Side-chain preferences of a minibinder against a DUF4911 domain

The starting design is a helical minibinder of 76 residues, modelled against a DUF4911 domain-containing protein from Thermodesulfobacteriota. Its first two helices lie across a largely helical site, with a loop and the third helix closing one edge.

Target sequence: MNSCSESLVLTVTPEKIGLFRFILESYDNLAILTTLDRHQGVVMLRYPAGNQAEIEELLTALPLQLGQAHPNFEVEKTVN

Starting design: SREEAVRFLRRTLFLLRAARGSGDAAEVRRVVSQALRYIFENMPSEEVSAEDLLDVIASMPPEVKAALDRLAAELQ

The predicted pose of the binder on its target:
């Protein structure tokens, strides 16, 4: 491990991005959420490596079907 | 109030942390998931307000809220 922070790209229901953000912001210094694609629901979590266990617990508890960053997100861009 | 809504949410993370590595971890995860799923399913719109969130929390099944209270007391 050579990084003090990590990032994770997720797909969530687009209509629920705001709620997901509100929940994350309530969790004192856990992670920062950036919306990458509002229509497709693609967001990025960035967090200190020391918070990884908490992030994993939270993601396991959330009612989201969390996919990793879709390889197809960037493939769709290049296919056209 | 916004602080009330935030306090409820912070409690869910506290429980997940406190139960990690204990015999209660699976139960805490189930109850926290029930609470968060209820919130996700019942929030009315893309716009999030603390008042809407508090209304959803108030309508949450009392057995879920009681379970959160009980687990919080046990894990302190």
């Amino acid at each position: 491990m050579n990084s003090c922070s990590e990032s994770l790209v997720l797909t969530v229901t687009p209509e629920k991005i705001g709620l997901f953000r509100f929940i994350l912001e309530s969790y004192d210094n856990l992670a920062i959420l950036t919306t990458l694609d509002r229509h497709q629901g693609v967001v990025m979590l960035r967090y200190p490596a020391g918070n990884q266990a908490e992030i994993e617990e939270l993601l396991t508890a959330l009612p989201l079907q969390l996919g990793q960053a879709h390889p197809n997100f960037e493939v769709e861009k290049t296919v056209n | 109030s916004r602080e009330e809504a935030v306090r409820f949410l912070r409690r869910t993370l506290f429980l997940l942390r406190a139960a990690r590595g204990s015999g209660d971890a699976a139960e805490v995860r189930r109850v926290v998931s029930q609470a968060l799923r209820y919130i996700f399913e019942n929030m009315p719109s893309e716009e999030v307000s603390a008042e809407d969130l508090l209304d959803v929390i108030a309508s949450m099944p009392p057995e879920v809220k009681a379970a959160l209270d009980r687990l919080a007391a046990e894990l302190q």

All structures and binding effects here are computational predictions, with no experimental measurement behind them. Each variant is built on the working design, the best so far, and replaces it only if predicted to be better.

The first variant, Ser33Phe, changes a second-helix serine that rests on target Ala61 and hydrogen-bonds to its backbone. Checked computationally, it looks like a downgrade. The phenylalanine still touches Ala61 but has no hydroxyl to make the bond, which probably contributes.

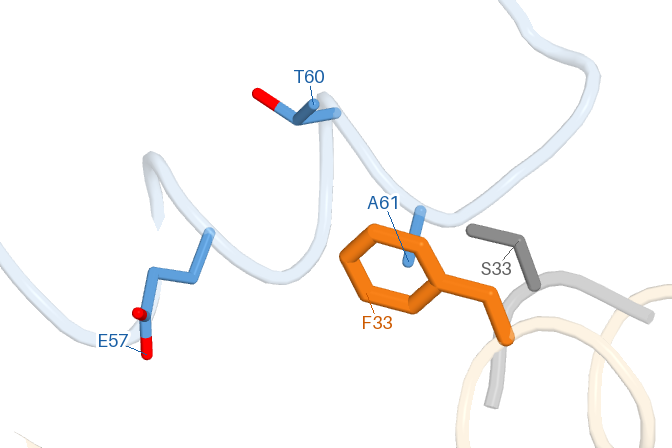
Ser33Phe near target Glu57, Thr60 and Ala61, with the old side chain gray, the new one orange and target residues blue. Each close-up shows one of several predicted models, with close polar atoms joined by dashes; the text counts only contacts that most of the models share.

Leu53Arg alters a third-helix leucine lying against target Phe22. The predicted interaction suffers. Arginine still reaches the ring, but binder Arg2 loses it and binder Val48 leaves target Gly18, suggesting that a long, charged side chain unsettles this nonpolar patch.

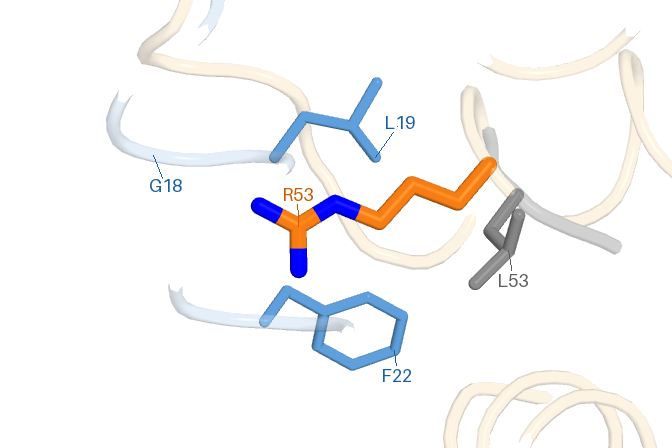
Leu53Arg beside target Gly18, Leu19 and Phe22.

Leu16Lys with Leu36Asp replaces a first-helix leucine touching target Glu57 and Ala61 and a second-helix leucine touching target Leu62. The result is predicted to be a far looser binder than the working design. No reliable placement emerges. Burying charge where leucines sat is a plausible cause, though the two effects cannot be separated here.

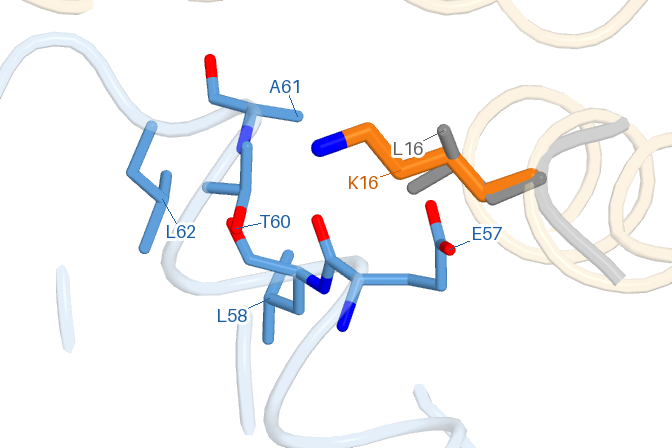
Leu16Lys near target Glu57, Leu58, Ala61 and Leu62, with the variant laid onto the earlier design's pose.

Leu9Lys with Leu13Trp changes the first helix, where Leu9 meets target Phe22, Ile23 and Ser26, and Leu13 meets target Tyr27. Predicted engagement is greatly reduced, and the binder's position becomes uncertain. Lysine probably suits the nonpolar Phe22 and Ile23 poorly, although the bulky tryptophan may also interfere.

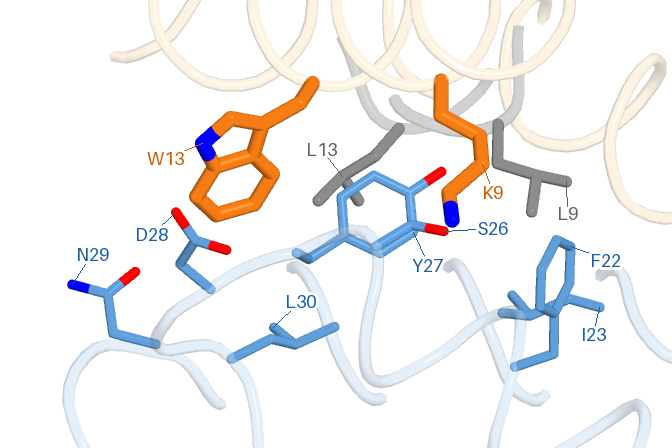
Leu9Lys and Leu13Trp near target Phe22, Ile23, Ser26 and Tyr27.

Val6His with Ile39Trp enlarges residues that touch target Ser26 and Leu19, respectively. In brief, the prediction is much worse. Histidine adds target Phe22 and Glu25, and tryptophan adds Phe22 and Ile23, but the hydrogen bond from binder Thr12 to target Tyr27 and the salt bridge from binder Arg29 to target Glu57 disappear. The extra bulk may shift the binder.

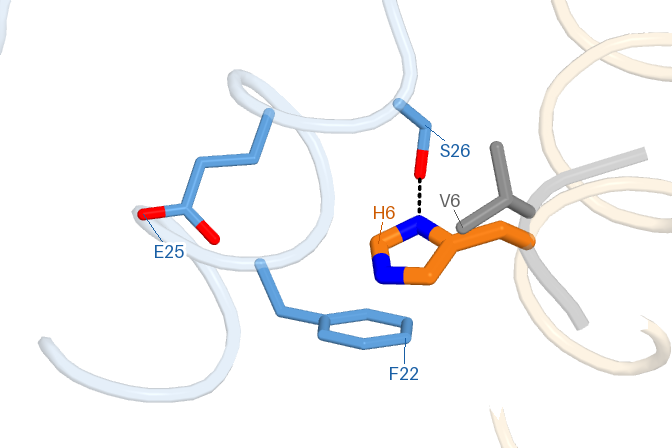
Val6His beside target Phe22, Glu25 and Ser26.

Val32Ala trims a second-helix residue that only grazes target Ala61. Predicted affinity stands below that of the working design. Alanine makes no lasting target contact, and binder Thr12 loses its bond to target Tyr27. The valine may support the binder's own packing, but the contacts do not establish this.

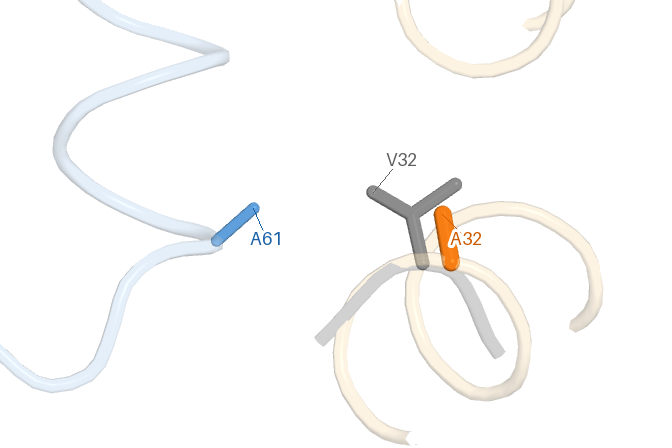
Val32Ala near target Ala61.

Leu13Ile with Arg20Met changes the leucine on target Tyr27 and a loop arginine that skims target Ala53, Glu54 and Glu57. In the model, this looks like a step down. Isoleucine adds target Ile23 and methionine settles against Ala53 and Glu57, while binder Thr12 again loses its hydrogen bond. Removing a positive charge near the glutamates may also be costly.

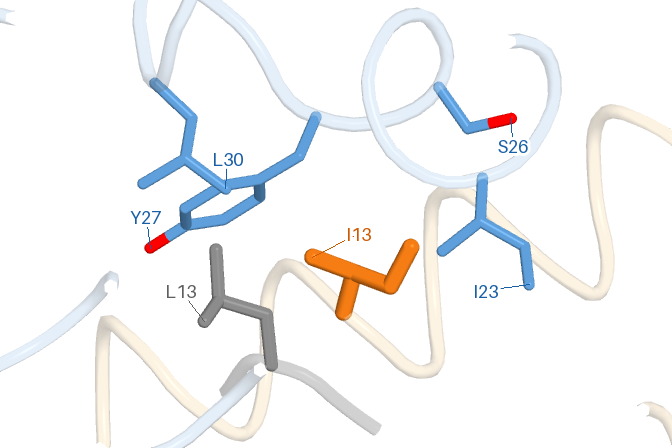
Leu13Ile near target Ile23, Ser26, Tyr27 and Leu30.

Leu36Lys alone replaces the leucine resting on target Leu62. The computed interaction suffers severely, and no dependable binding arrangement is found. Together with the earlier aspartate variant, this suggests that the position needs a nonpolar side chain, since charges of either sign are costly to shield from water.

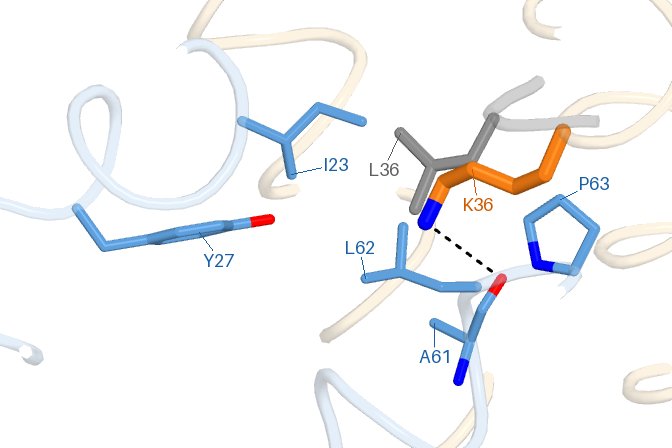
Leu36Lys among target Ile23, Tyr27, Ala61, Leu62 and Pro63.

Leu13Ala with Leu16Phe shrinks the residue on target Tyr27 and enlarges the one on target Glu57 and Ala61. This variant is expected to bind about as tightly as the working design and is not kept. Both new residues touch Tyr27, and phenylalanine retains Ala61, so the ring may compensate for the volume alanine gives up.

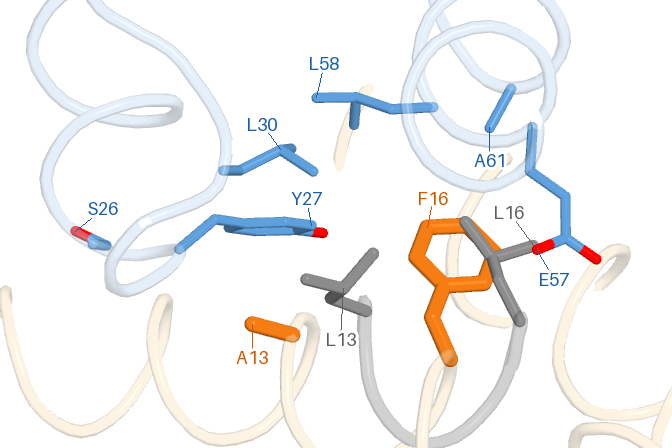
Leu13Ala and Leu16Phe near target Tyr27, Glu57, Leu58 and Ala61.

Arg20Tyr with Phe40Ala changes the lightly engaged loop arginine and a second-helix phenylalanine. The latter sits among target Lys16, Leu19, Ile23, Leu62, Pro63 and Leu64, with a backbone hydrogen bond to Lys16. Modelled engagement falls sharply, leaving no trustworthy pose. Emptying this largely hydrophobic pocket is the likelier cause, though the tyrosine may contribute.

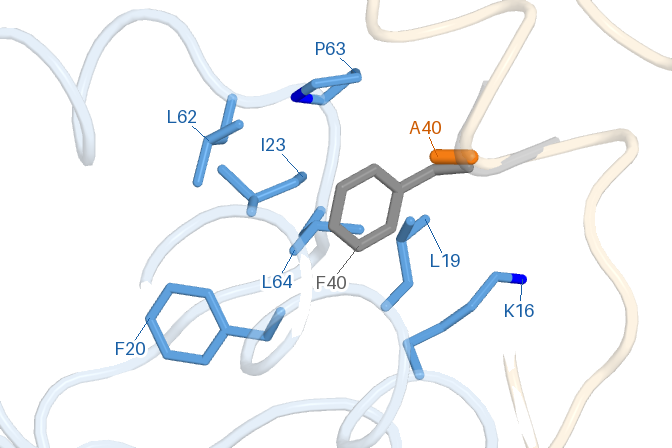
Phe40Ala amid target Lys16, Leu19, Phe20, Ile23, Leu62, Pro63 and Leu64.

Leu16Ile with Arg37Gln alters the leucine on target Glu57 and Ala61 and a second-helix arginine on target Pro63. In a word, the prediction is neutral, and the working design stays. Isoleucine keeps Glu57 but loses Ala61, while glutamine keeps Pro63, a contact that apparently needs no positive charge.

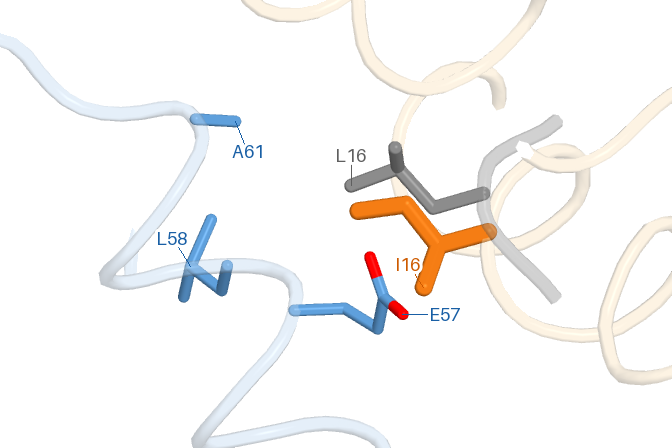
Leu16Ile near target Glu57, Leu58 and Ala61.

Arg37Glu with Glu46Asp reverses the charge beside target Pro63 and shortens a loop glutamate that pairs with target Arg38 but lies against the like-charged target Glu15. Predicted affinity stands about level with the working design, which is retained. Binder Glu37 still touches Pro63, while Asp46 loses steady contact. Losing an attraction and a repulsion together may roughly balance.

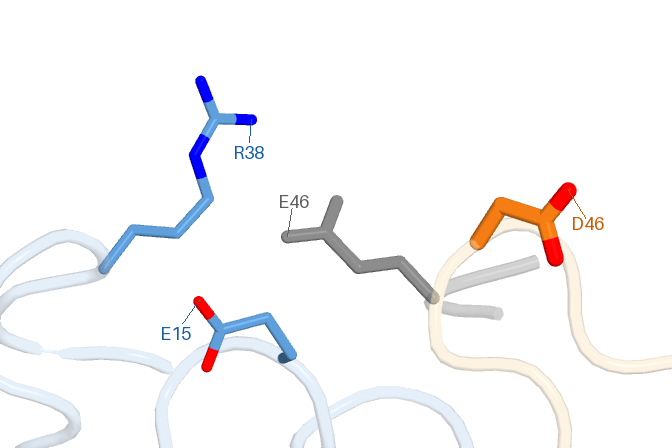
Glu46Asp near target Glu15 and Arg38.

Arg17Lys with Arg29Glu changes arginines in the first and second helices that form salt bridges with target Glu54 and Glu57, respectively. Computationally, this looks like a major downgrade, with no convincing placement on the target. A glutamate facing Glu57 would be repulsive, and lysine may replace arginine imperfectly, but neither is tested alone.

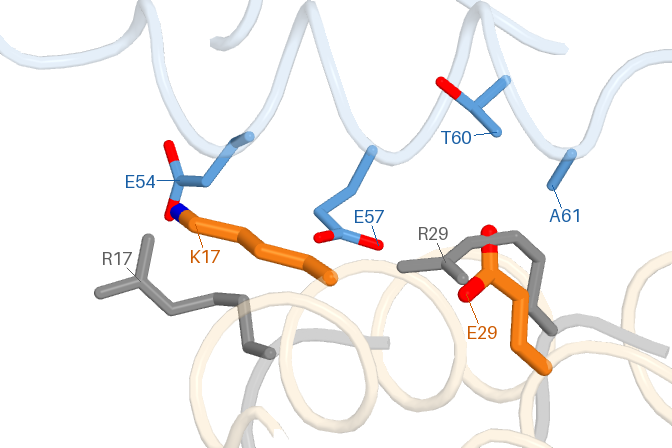
Arg17Lys and Arg29Glu near target Glu54 and Glu57, with the variant laid onto the earlier design's pose.

Leu13Arg with Phe40Trp replaces the leucine on target Tyr27 and the phenylalanine in the hydrophobic pocket. The predicted interaction benefits, and this becomes the working design. Arginine retains Tyr27, adds a backbone hydrogen bond to it, bonds to the backbone of target Asp28 and pairs with target Glu54. Tryptophan keeps the pocket contacts and extends to target Val12 and Phe20. Binder Arg20 also takes over from Arg29 in pairing with target Glu57. Charge matching and fuller pocket filling may both help.

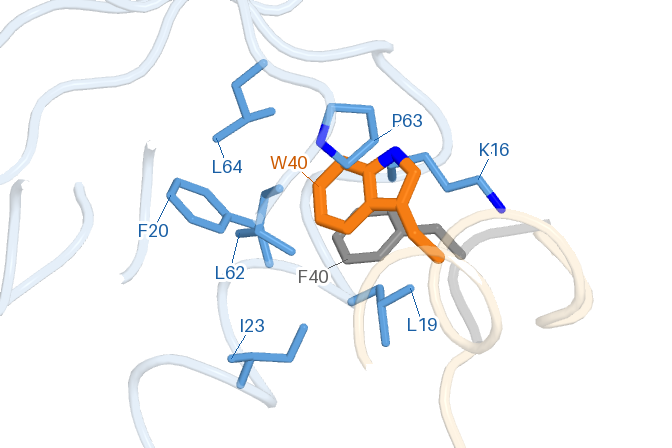
Phe40Trp amid target Lys16, Leu19, Phe20, Ile23, Leu62, Pro63 and Leu64.

Leu16Phe is next tested alone, where the leucine now only brushes target Tyr27 and Glu57. The result is predicted to be a tighter binder and is carried forward. The ring lies against Glu57, perhaps filling space that leucine leaves open. Its earlier neutral pairing with Leu13Ala suggests that the benefit depends on the surrounding residues.

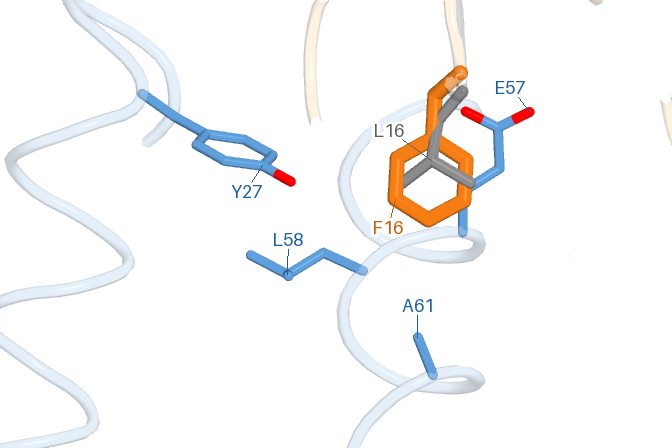
Leu16Phe near target Tyr27, Glu57, Leu58 and Ala61.

Trp40Met replaces the tryptophan that spans the pocket. Predicted engagement is reduced relative to the working design. Methionine keeps target Lys16, Leu19, Ile23 and Pro63 but loses Phe20, Leu62 and Leu64, and binder Arg37 loses its bonds to the backbone of target Ala61 and Leu62. A slender, flexible chain probably cannot fill the space as a broad ring does.

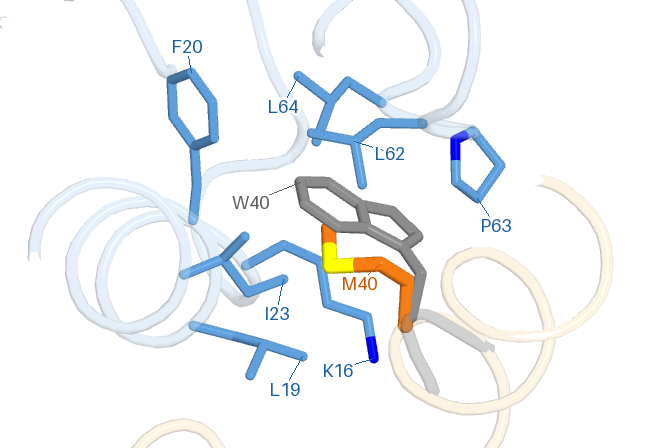
Trp40Met amid target Lys16, Leu19, Phe20, Ile23, Leu62, Pro63 and Leu64.

Val6Ile with Arg17Phe changes the valine now on target Phe22 and Ser26 and the arginine paired with target Glu54. Put briefly, the prediction is far worse. Isoleucine scarcely reaches Phe22, phenylalanine scarcely reaches Glu54, and binder Arg20 loses its salt bridge with target Glu57. Weaker charge pairing is a reasonable explanation, although the isoleucine may share responsibility.

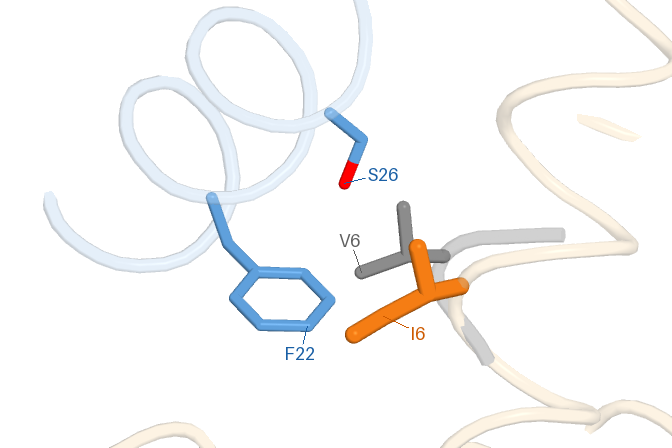
Val6Ile near target Phe22 and Ser26.

Arg10Phe with Met43Phe replaces a first-helix arginine that bonds to the backbone of target Ser26 and pairs with target Asp28, and a loop methionine contacting target Lys16 and Leu19. Computed affinity stands below that of the working design. Binder Phe43 preserves the methionine's contacts, whereas Phe10 makes only glancing ones. The arginine's lost polar interactions therefore seem the likelier cost.

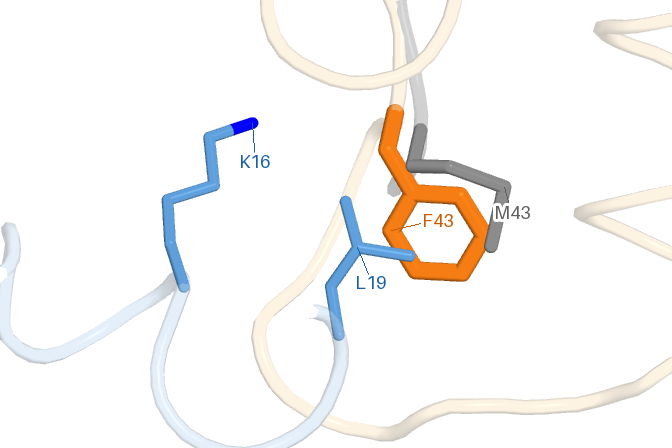
Met43Phe near target Lys16 and Leu19.

Leu9Phe with Arg37His changes the leucine on target Phe22, Ile23 and Ser26, and the arginine that touches target Pro63 and bonds to the backbone of Ala61 and Leu62. In the model, this looks like an upgrade, and both mutations are kept. Phenylalanine retains the leucine's partners, and binder Ala5 now meets Phe22. Histidine keeps Pro63 and the Ala61 bond, and rests against Leu62 instead of bonding to it. The rings may fit more snugly, but the contacts do not show which matters.

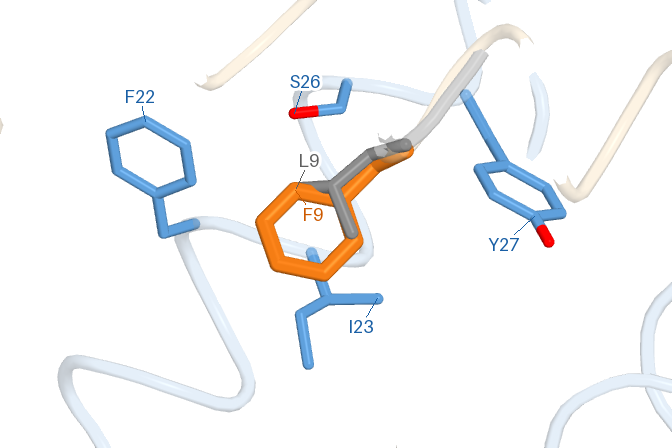
Leu9Phe beside target Phe22, Ile23, Ser26 and Tyr27.

That variant is the best overall, carrying Leu9Phe, Leu13Arg, Leu16Phe, Arg37His and Phe40Trp. It is predicted to bind far better than the starting design, with a confidently modelled interface.

Final design: SREEAVRFFRRTRFLFRAARGSGDAAEVRRVVSQALHYIWENMPSEEVSAEDLLDVIASMPPEVKAALDRLAAELQ

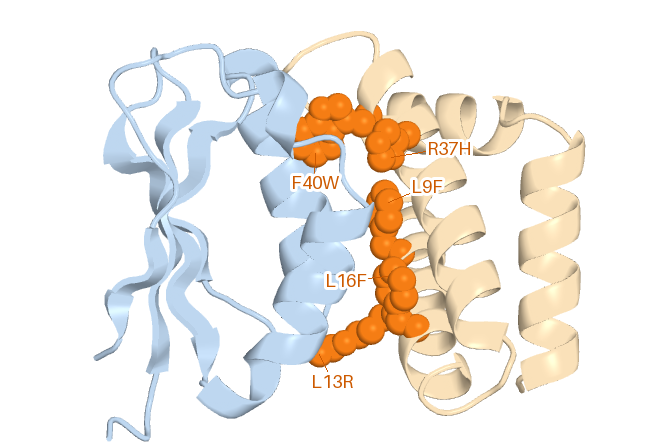
The final complex, with the target pale blue, the binder pale orange and side chains that differ from the start as orange spheres.

The predictions favor a hydrophobic center with polar support. Binder position 40 is best served by a large aromatic residue, with tryptophan reaching across the pocket lined by target Leu19, Phe20, Ile23 and Leu62 to Leu64. Binder positions 9, 36 and 53 suit nonpolar side chains against target Phe22, Ile23 and Leu62, and phenylalanine suits position 16 beside target Glu57. Arginines at binder positions 10, 13, 17 and 20 complement target Asp28, Glu54 and Glu57, although their individual contributions are not isolated. Serine at binder position 33 supplies a hydrogen bond to target Ala61, while position 37 accepts varied side chains beside target Pro63.

The same predictions argue against charge in the nonpolar patches, smaller residues at binder positions 32 and 40, bulk at 33 or at 6 and 39 together, and removing positive charge opposite the target's acidic residues.